# Shaping a minibinder against a Nudix hydrolase domain

Target, a Nudix hydrolase domain-containing protein from Pseudomonadota: MLGPALTTFIKKALMRTRPASRLLIMSPDQRLLLFRFTHRDDALAGRSYWATPGGGVEDGESFSEAALRELREETGIVRASPGPEVAQRTFTMLLPNGETVLADERFFIIHVDHEETDFSGWSANEKRVIHDHRWWSQEALALARETIYPRELLLELMSAR

Starting binder: SLPDLTAMTLAERRSYLDREALRLYREDEAANDGYQIGPYADYRRIVAIAFVAVLREQRRRAQ

The two are predicted to dock like this:
Amino acid sequence: MLGPALTTFIKKALMRTRPASRLLIMSPDQRLLLFRFTHRDDALAGRSYWATPGGGVEDGESFSEAALRELREETGIVRASPGPEVAQRTFTMLLPNGETVLADERFFIIHVDHEETDFSGWSANEKRVIHDHRWWSQEALALARETIYPRELLLELMSAR
Amino acid sequence: SLPDLTAMTLAERRSYLDREALRLYREDEAANDGYQIGPYADYRRIVAIAFVAVLREQRRRAQ
Repeated sequence: MLGPALTTFIKKALMRTRPASRLLIMSPDQRLLLFRFTHRDDALAGRSYWATPGGGVEDGESFSEAALRELREETGIVRASPGPEVAQRTFTMLLPNGETVLADERFFIIHVDHEETDFSGWSANEKRVIHDHRWWSQEALALARETIYPRELLLELMSAR
Repeated sequence: SLPDLTAMTLAERRSYLDREALRLYREDEAANDGYQIGPYADYRRIVAIAFVAVLREQRRRAQ
């Protein structure tokens, strides 16, 4: 079996790294906000999934700054700090433009006072591909048959917190 | 650990390459619930490059 050190080294040589921040937005009822994406006209055509809010880190941004920007853009919520990074994931990710990148995703927990959100700040692309939102209980996440990103991490973090 | 690739035929190496690529693909698929993982061809490419490096090292050690 090939070891992870060699394969990771090769992935880093072949692919650009794409840094991103992800938001675990938790309600007082212990529910997590996910968006439903459906791709029709890009390299991900035919795929549909639920995923955490978030997005790529822009030039000159930290992971924390990207987390706060994405929070405001996608939900209308403004915070001074996203708190500490609670998790990191790396994987080979296919982008809508057809490029394969090495994802470097950092996760932040945001506690909100209620489940009312403002989606008016979505980009044109987000409006095109985001077709639903839902506040998910841990039990519902564990039982769902749909693709949920990142399901096992979310279940772990919801249990520990 | 890896088997001795220098002791394999070309057909045996190709078969082992495909098994390793599928294993890595399935690991990522399971870990991400199928979310936006890259195509299988990327995993074959990664394993092919790894095998070149492993073969080179195994040949060097055999001297």

The site spans the target's N-terminal helix, a strand running through Arg89 to Leu94, and a patch around Tyr49 and Tyr149. The binder meets it with two helices and their connecting loop.

Every structure and binding outcome here comes from computational prediction, not measurement. Each candidate makes substitutions in the reference, the best binder so far, and is compared with it.

## The loop and its flanking helices

What happens on changing aspartate 33 and aspartate 42 to glutamate? Binder Asp33 hydrogen-bonds to target Thr147 and Ile148 and forms a salt bridge with Arg151; binder Asp42 hydrogen-bonds to target Thr100.

Result: Predicted affinity rises, and this candidate becomes the reference. Glu33 keeps the salt bridge and packs against target Arg151, while Glu42 still touches Thr100, but those hydrogen bonds disappear. Longer reach may help, though neither substitution is tested alone.

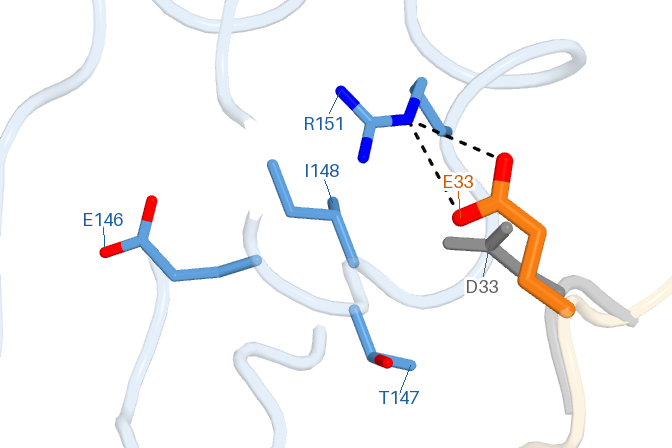
Aspartate 33 to glutamate near target Thr147 and Arg151, with the old side chain gray, the new one orange and target residues blue. Here and below, any dashes link polar atoms that lie close in one sampled model; only those that persist from model to model count as bonds in the text.

What about leucine 2 to glutamine with isoleucine 46 to leucine? Binder Leu2 touches the target's own Leu2, and Ile46 rests against target Ile10 and Lys11.

Result: Predicted binding is much weaker. No reliable pose emerges, so contacts cannot explain the loss.

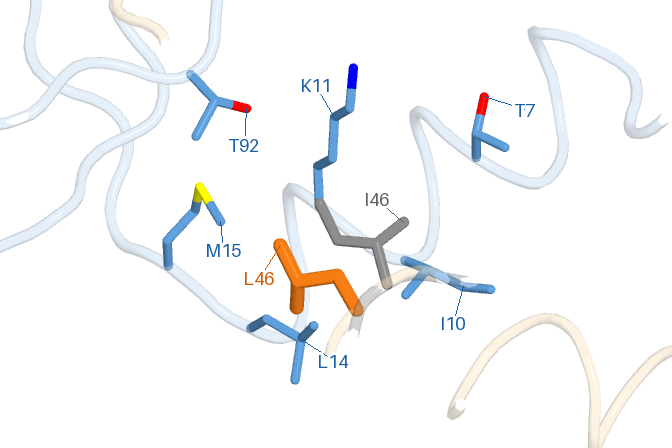
Isoleucine 46 to leucine, overlaid on the reference pose near target Ile10 and Lys11.

How does glutamate 42 to arginine fare? Binder Glu42 lies against target Thr100.

Result: Predicted affinity falls sharply, and the binder's placement becomes uncertain. Since both acidic residues are accommodated here, positive charge or extra bulk may be responsible.

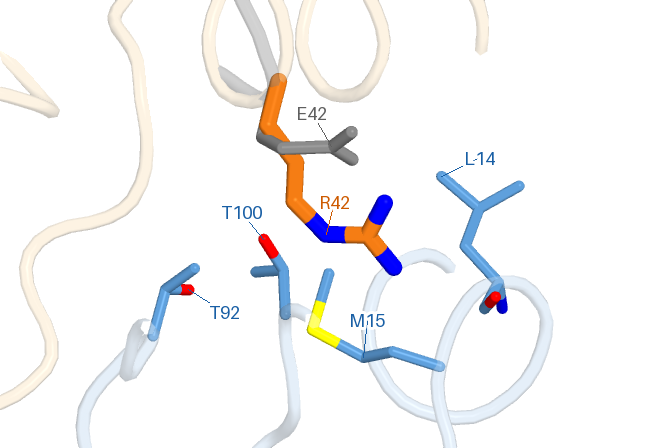
Glutamate 42 to arginine, overlaid on the reference pose near target Met15 and Thr100.

What follows from leucine 2 to glutamine with aspartate 28 to glutamate? Binder Leu2 contacts target Leu2, and Asp28 hydrogen-bonds to the backbone of target Thr92.

Result: Predicted binding is far weaker. There is no dependable structure, and neither substitution can be singled out.

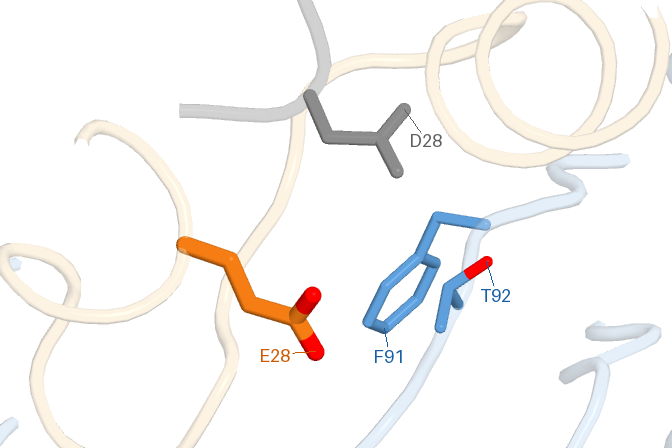
Aspartate 28 to glutamate, overlaid on the reference pose beside target Phe91 and Thr92.

What if leucine 2 to glutamine, aspartate 28 to glutamate and isoleucine 46 to leucine come together? The original residues touch target Leu2, Thr92, and Ile10 and Lys11, respectively.

Result: Predicted affinity again falls steeply, with no settled pose. Every candidate so far with Gln2 shares this outcome, suggesting that this reference relies on its hydrophobic Leu2 contact.

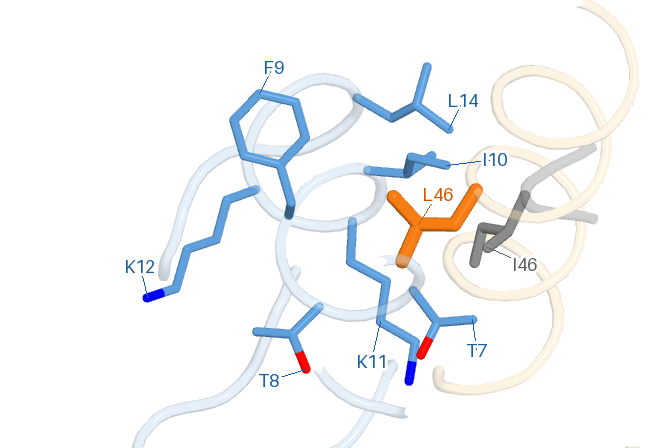
Isoleucine 46 to leucine, overlaid on the reference pose near target Thr7, Ile10 and Leu14.

What does tyrosine 35 to isoleucine do? Binder Tyr35 hydrogen-bonds to target Arg22 and nestles among Tyr49, Phe91 and Tyr149.

Result: Predicted binding is much weaker. Ile35 touches target Tyr49 and Thr147 but loses Arg22, Phe91 and Tyr149. This aromatic pocket probably suits a ring tipped with a hydrogen-bonding group, and isoleucine offers neither feature.

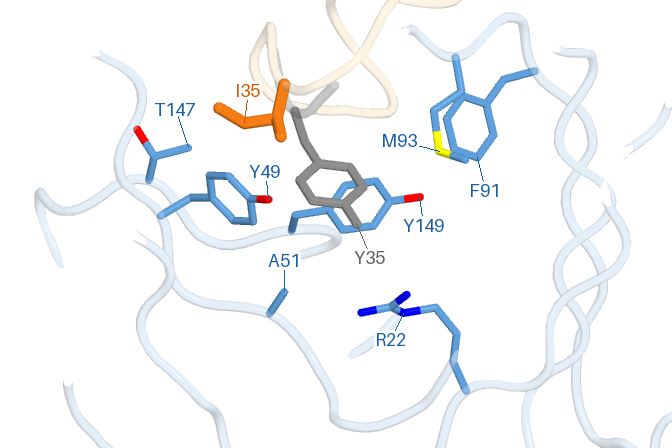
Tyrosine 35 to isoleucine among target Arg22, Tyr49, Phe91 and Tyr149.

## Along the target's Thr92 strand

How do leucine 24 to methionine and aspartate 28 to glutamate fare together? Binder Leu24 only grazes target Thr7, while Asp28 bonds to the backbone of target Thr92.

Result: Predicted affinity is essentially unchanged, and the reference stays. Met24 packs against target Thr7, and Glu28 adds a salt bridge to Lys11. Hydrogen bonds to target Leu2 and Arg89 disappear elsewhere, possibly offsetting these gains.

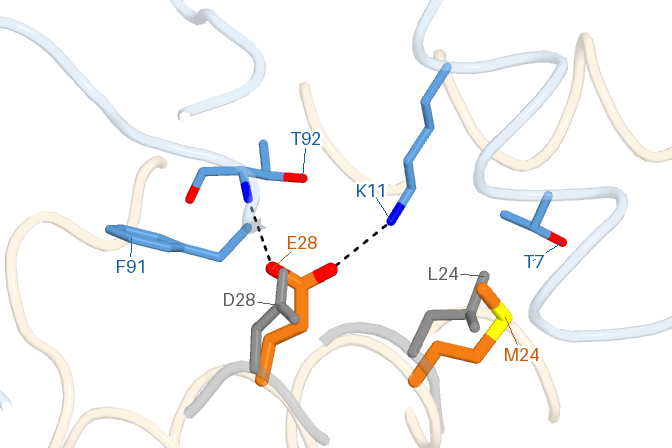
Leucine 24 to methionine and aspartate 28 to glutamate near target Thr7, Lys11 and Thr92.

What about glycine 38 to tyrosine with arginine 45 to glutamate? Binder Gly38 makes a backbone-to-backbone hydrogen bond with target Thr92, and Arg45 leans on target Leu14.

Result: Predicted affinity falls a long way, and the complex cannot be modelled confidently. Crowding by the ring or the charge reversal could be responsible.

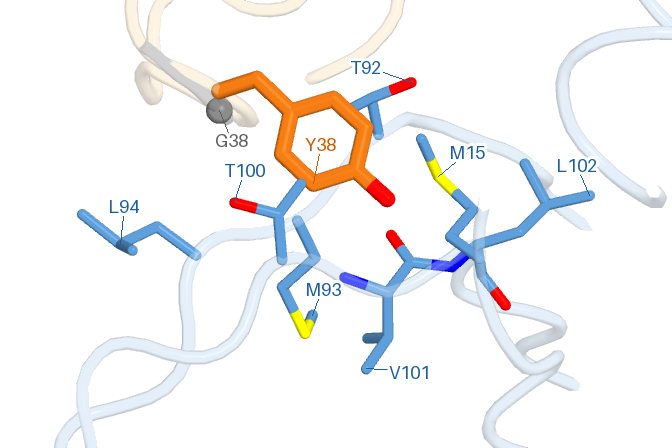
Glycine 38 to tyrosine, overlaid on the reference pose beside target Thr92, Met93 and Leu94.

What happens with leucine 2 to glutamine, glycine 38 to proline and isoleucine 46 to leucine? The original residues contact target Leu2, the Thr92 backbone, and Ile10 and Lys11, respectively.

Result: Predicted binding is stronger, and all three substitutions enter the reference. Pro38 trades the backbone hydrogen bond for packing against target Thr92, Met93 and Leu94. Gln2 bonds to the backbone of target Ala5, Leu46 touches target Ile10 and Leu14, and several contacts with target Met1 vanish.

The other two substitutions fared badly as a pair, so proline makes the difference in this combination. Its ring may both cover the strand and stiffen the loop.

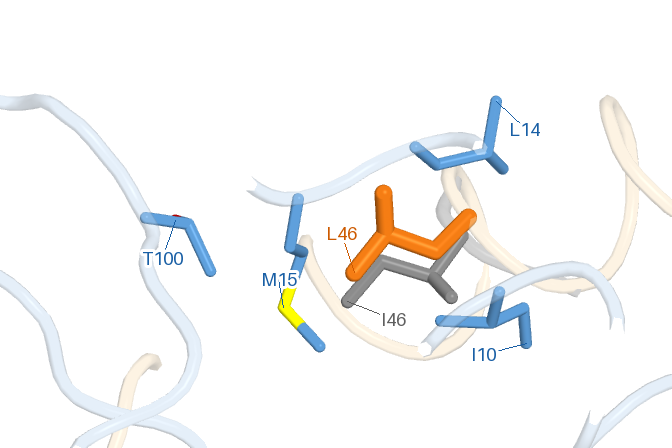
Isoleucine 46 to leucine near target Ile10 and Leu14, with the old binder overlaid on the new pose.

What does proline 38 to alanine do? Binder Pro38 lies across target Thr92, Met93 and Leu94.

Result: Predicted affinity falls, so proline stays. Ala38 restores the backbone hydrogen bond but packs only against target Thr92. Proline's broader contact or rigidity seems worth more than that bond.

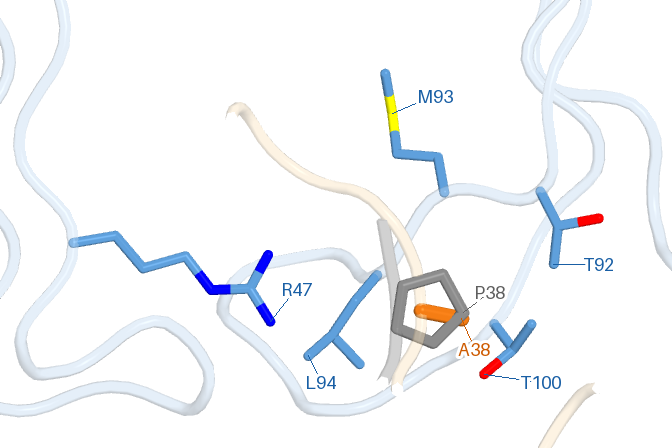
Proline 38 to alanine beside target Thr92, Met93 and Leu94.

## The binder's helical faces

How do isoleucine 49 to valine and alanine 53 to valine fare? Binder Ile49 touches target Leu14, and Ala53 touches target Phe9.

Result: Predicted binding is about the same, and the reference stands. Each valine keeps its predecessor's partner, suggesting some tolerance for hydrophobic side chains of different size.

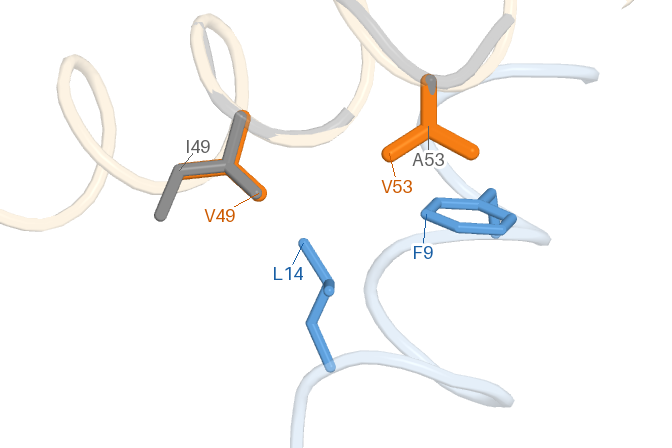
Isoleucine 49 to valine and alanine 53 to valine against target Leu14 and Phe9.

What follows from asparagine 32 to leucine with valine 54 to alanine? Binder Asn32 hydrogen-bonds to target Arg89 and touches Phe91; binder Val54 meets target Leu6.

Result: Predicted affinity holds steady, and neither substitution is kept. Leu32 packs against target Phe91 and Tyr149, while Ala54 merely brushes target Leu2. New hydrophobic contact may compensate for lost hydrogen bonds to target Arg89 and Thr92.

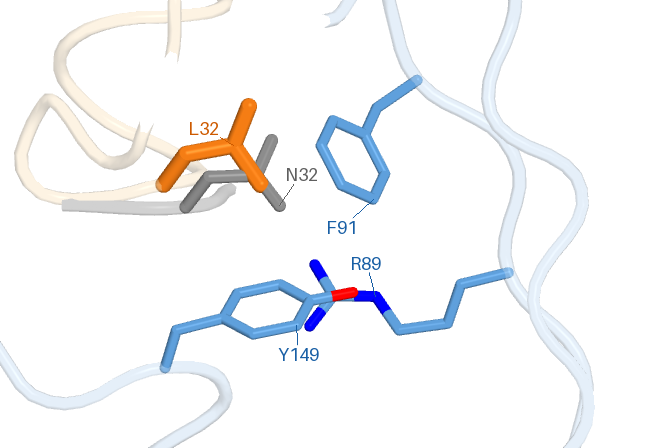
Asparagine 32 to leucine among target Arg89, Phe91 and Tyr149.

What about arginine 23 to glutamine, proline 39 to alanine and alanine 53 to asparagine? Binder Arg23 hydrogen-bonds to target Thr7, Pro39 skims target Arg47 and Leu94, and Ala53 touches target Phe9.

Result: Predicted binding is far weaker, with no trustworthy pose. A lost hydrogen bond, a looser loop or a polar group facing phenylalanine could each contribute.

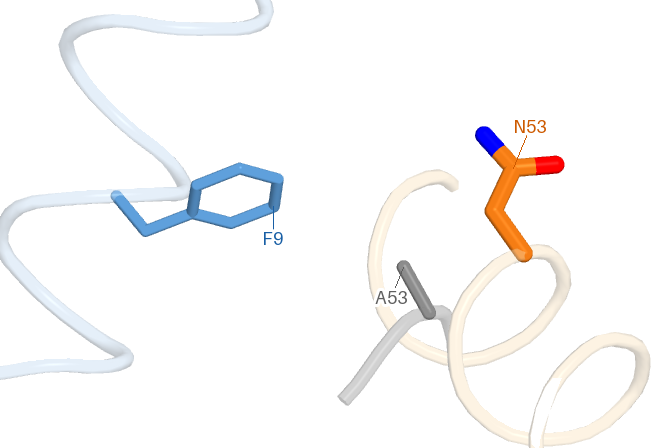
Alanine 53 to asparagine beside target Phe9.

What does glutamate 57 to aspartate do? Binder Glu57 has no consistent partner on the target.

Result: There is little change in predicted affinity, and the reference remains. Asp57 also lacks a steady contact, which probably explains the indifference.

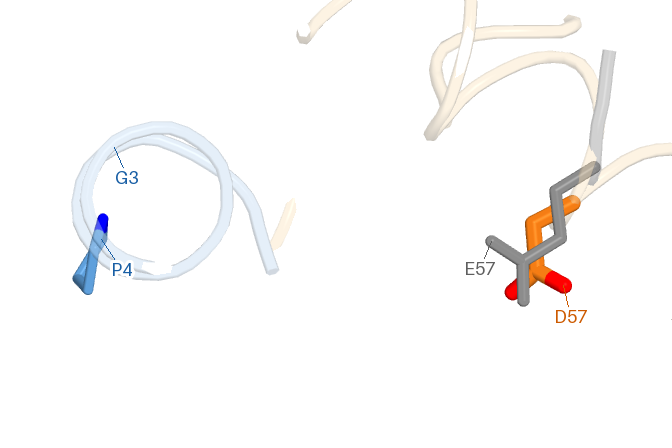
Glutamate 57 to aspartate, with target Gly3 and Pro4.

How does aspartate 28 to glutamate fare alone? Binder Asp28 now hydrogen-bonds to both the backbone and side chain of target Thr92.

Result: Predicted affinity rises, and Glu28 joins the reference. It keeps both bonds and adds a salt bridge to target Lys11, probably thanks to its extra methylene. The pose shifts: binder Tyr43 and Leu46 gain packing against target Lys11, and Pro38 exchanges target Leu94 for Thr100. Earlier candidates containing Glu28 brought no gain, so its benefit appears to depend on the surrounding sequence.

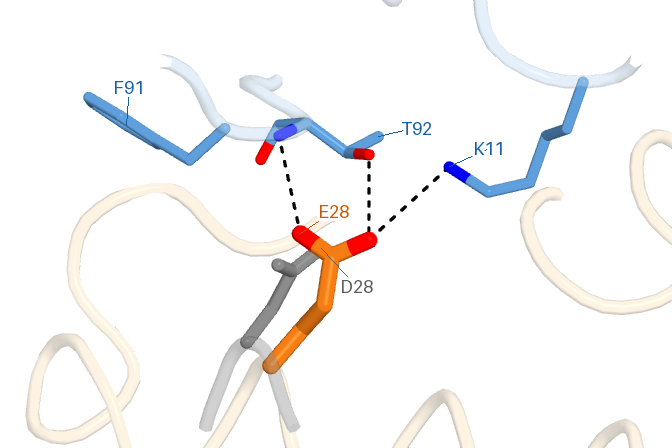
Aspartate 28 to glutamate near target Lys11, Phe91 and Thr92.

What happens with isoleucine 49 to proline? Binder Ile49, in the second helix, rests against target Leu14.

Result: Predicted binding is weaker, and isoleucine stays. Pro49 still touches target Leu14, but binder Leu46 loses target Lys11 and Leu14. Unlike valine, proline lacks the backbone NH that supports a helix, so it may distort this face.

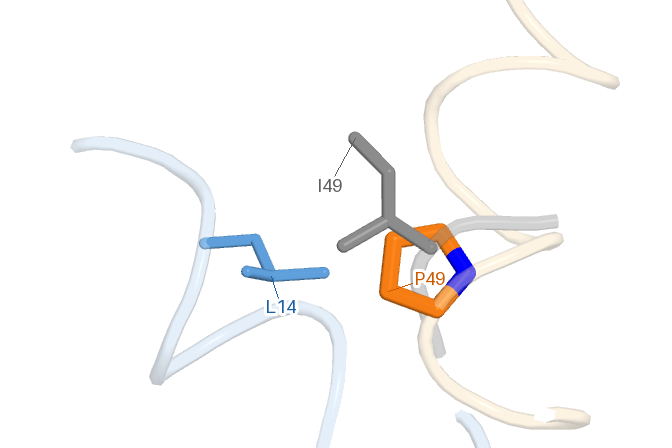
Isoleucine 49 to proline beside target Leu14.

## The whole interface

The best design overall: SQPDLTAMTLAERRSYLDREALRLYREEEAANEGYQIPPYAEYRRLVAIAFVAVLREQRRRAQ

It carries Gln2, Glu28, Glu33, Pro38, Glu42 and Leu46. Its predicted binding is far stronger than the starting binder's, and its interface is modelled with confidence.

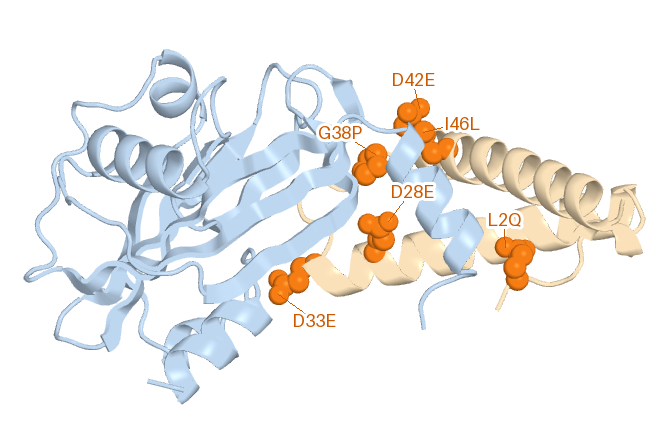
The final complex, with the target pale blue, the binder pale orange and side chains that differ from the start as orange spheres.

In the binder's loop, the predictions favor tyrosine at 35 for the aromatic pocket beside target Arg22, and proline at 38 against the Thr92 strand. Binder Gln36, never varied, adds hydrogen bonds to target Tyr49 and Leu94.

They also favor glutamate at 28, linking target Lys11 and Thr92 in this sequence context. Glutamates at 33 and 42 are favored as a pair, with Glu33 meeting target Arg151. Hydrophobic residues at binder positions 46, 49, 50, 53 and 54 cover the target's N-terminal helix.

The predictions argue against isoleucine at 35, alanine at 38, arginine at 42 and proline at 49. Tyrosine at 38, glutamate at 45, asparagine at 53, and glutamine at 2 without Pro38 also deserve caution, although each is seen only alongside other substitutions.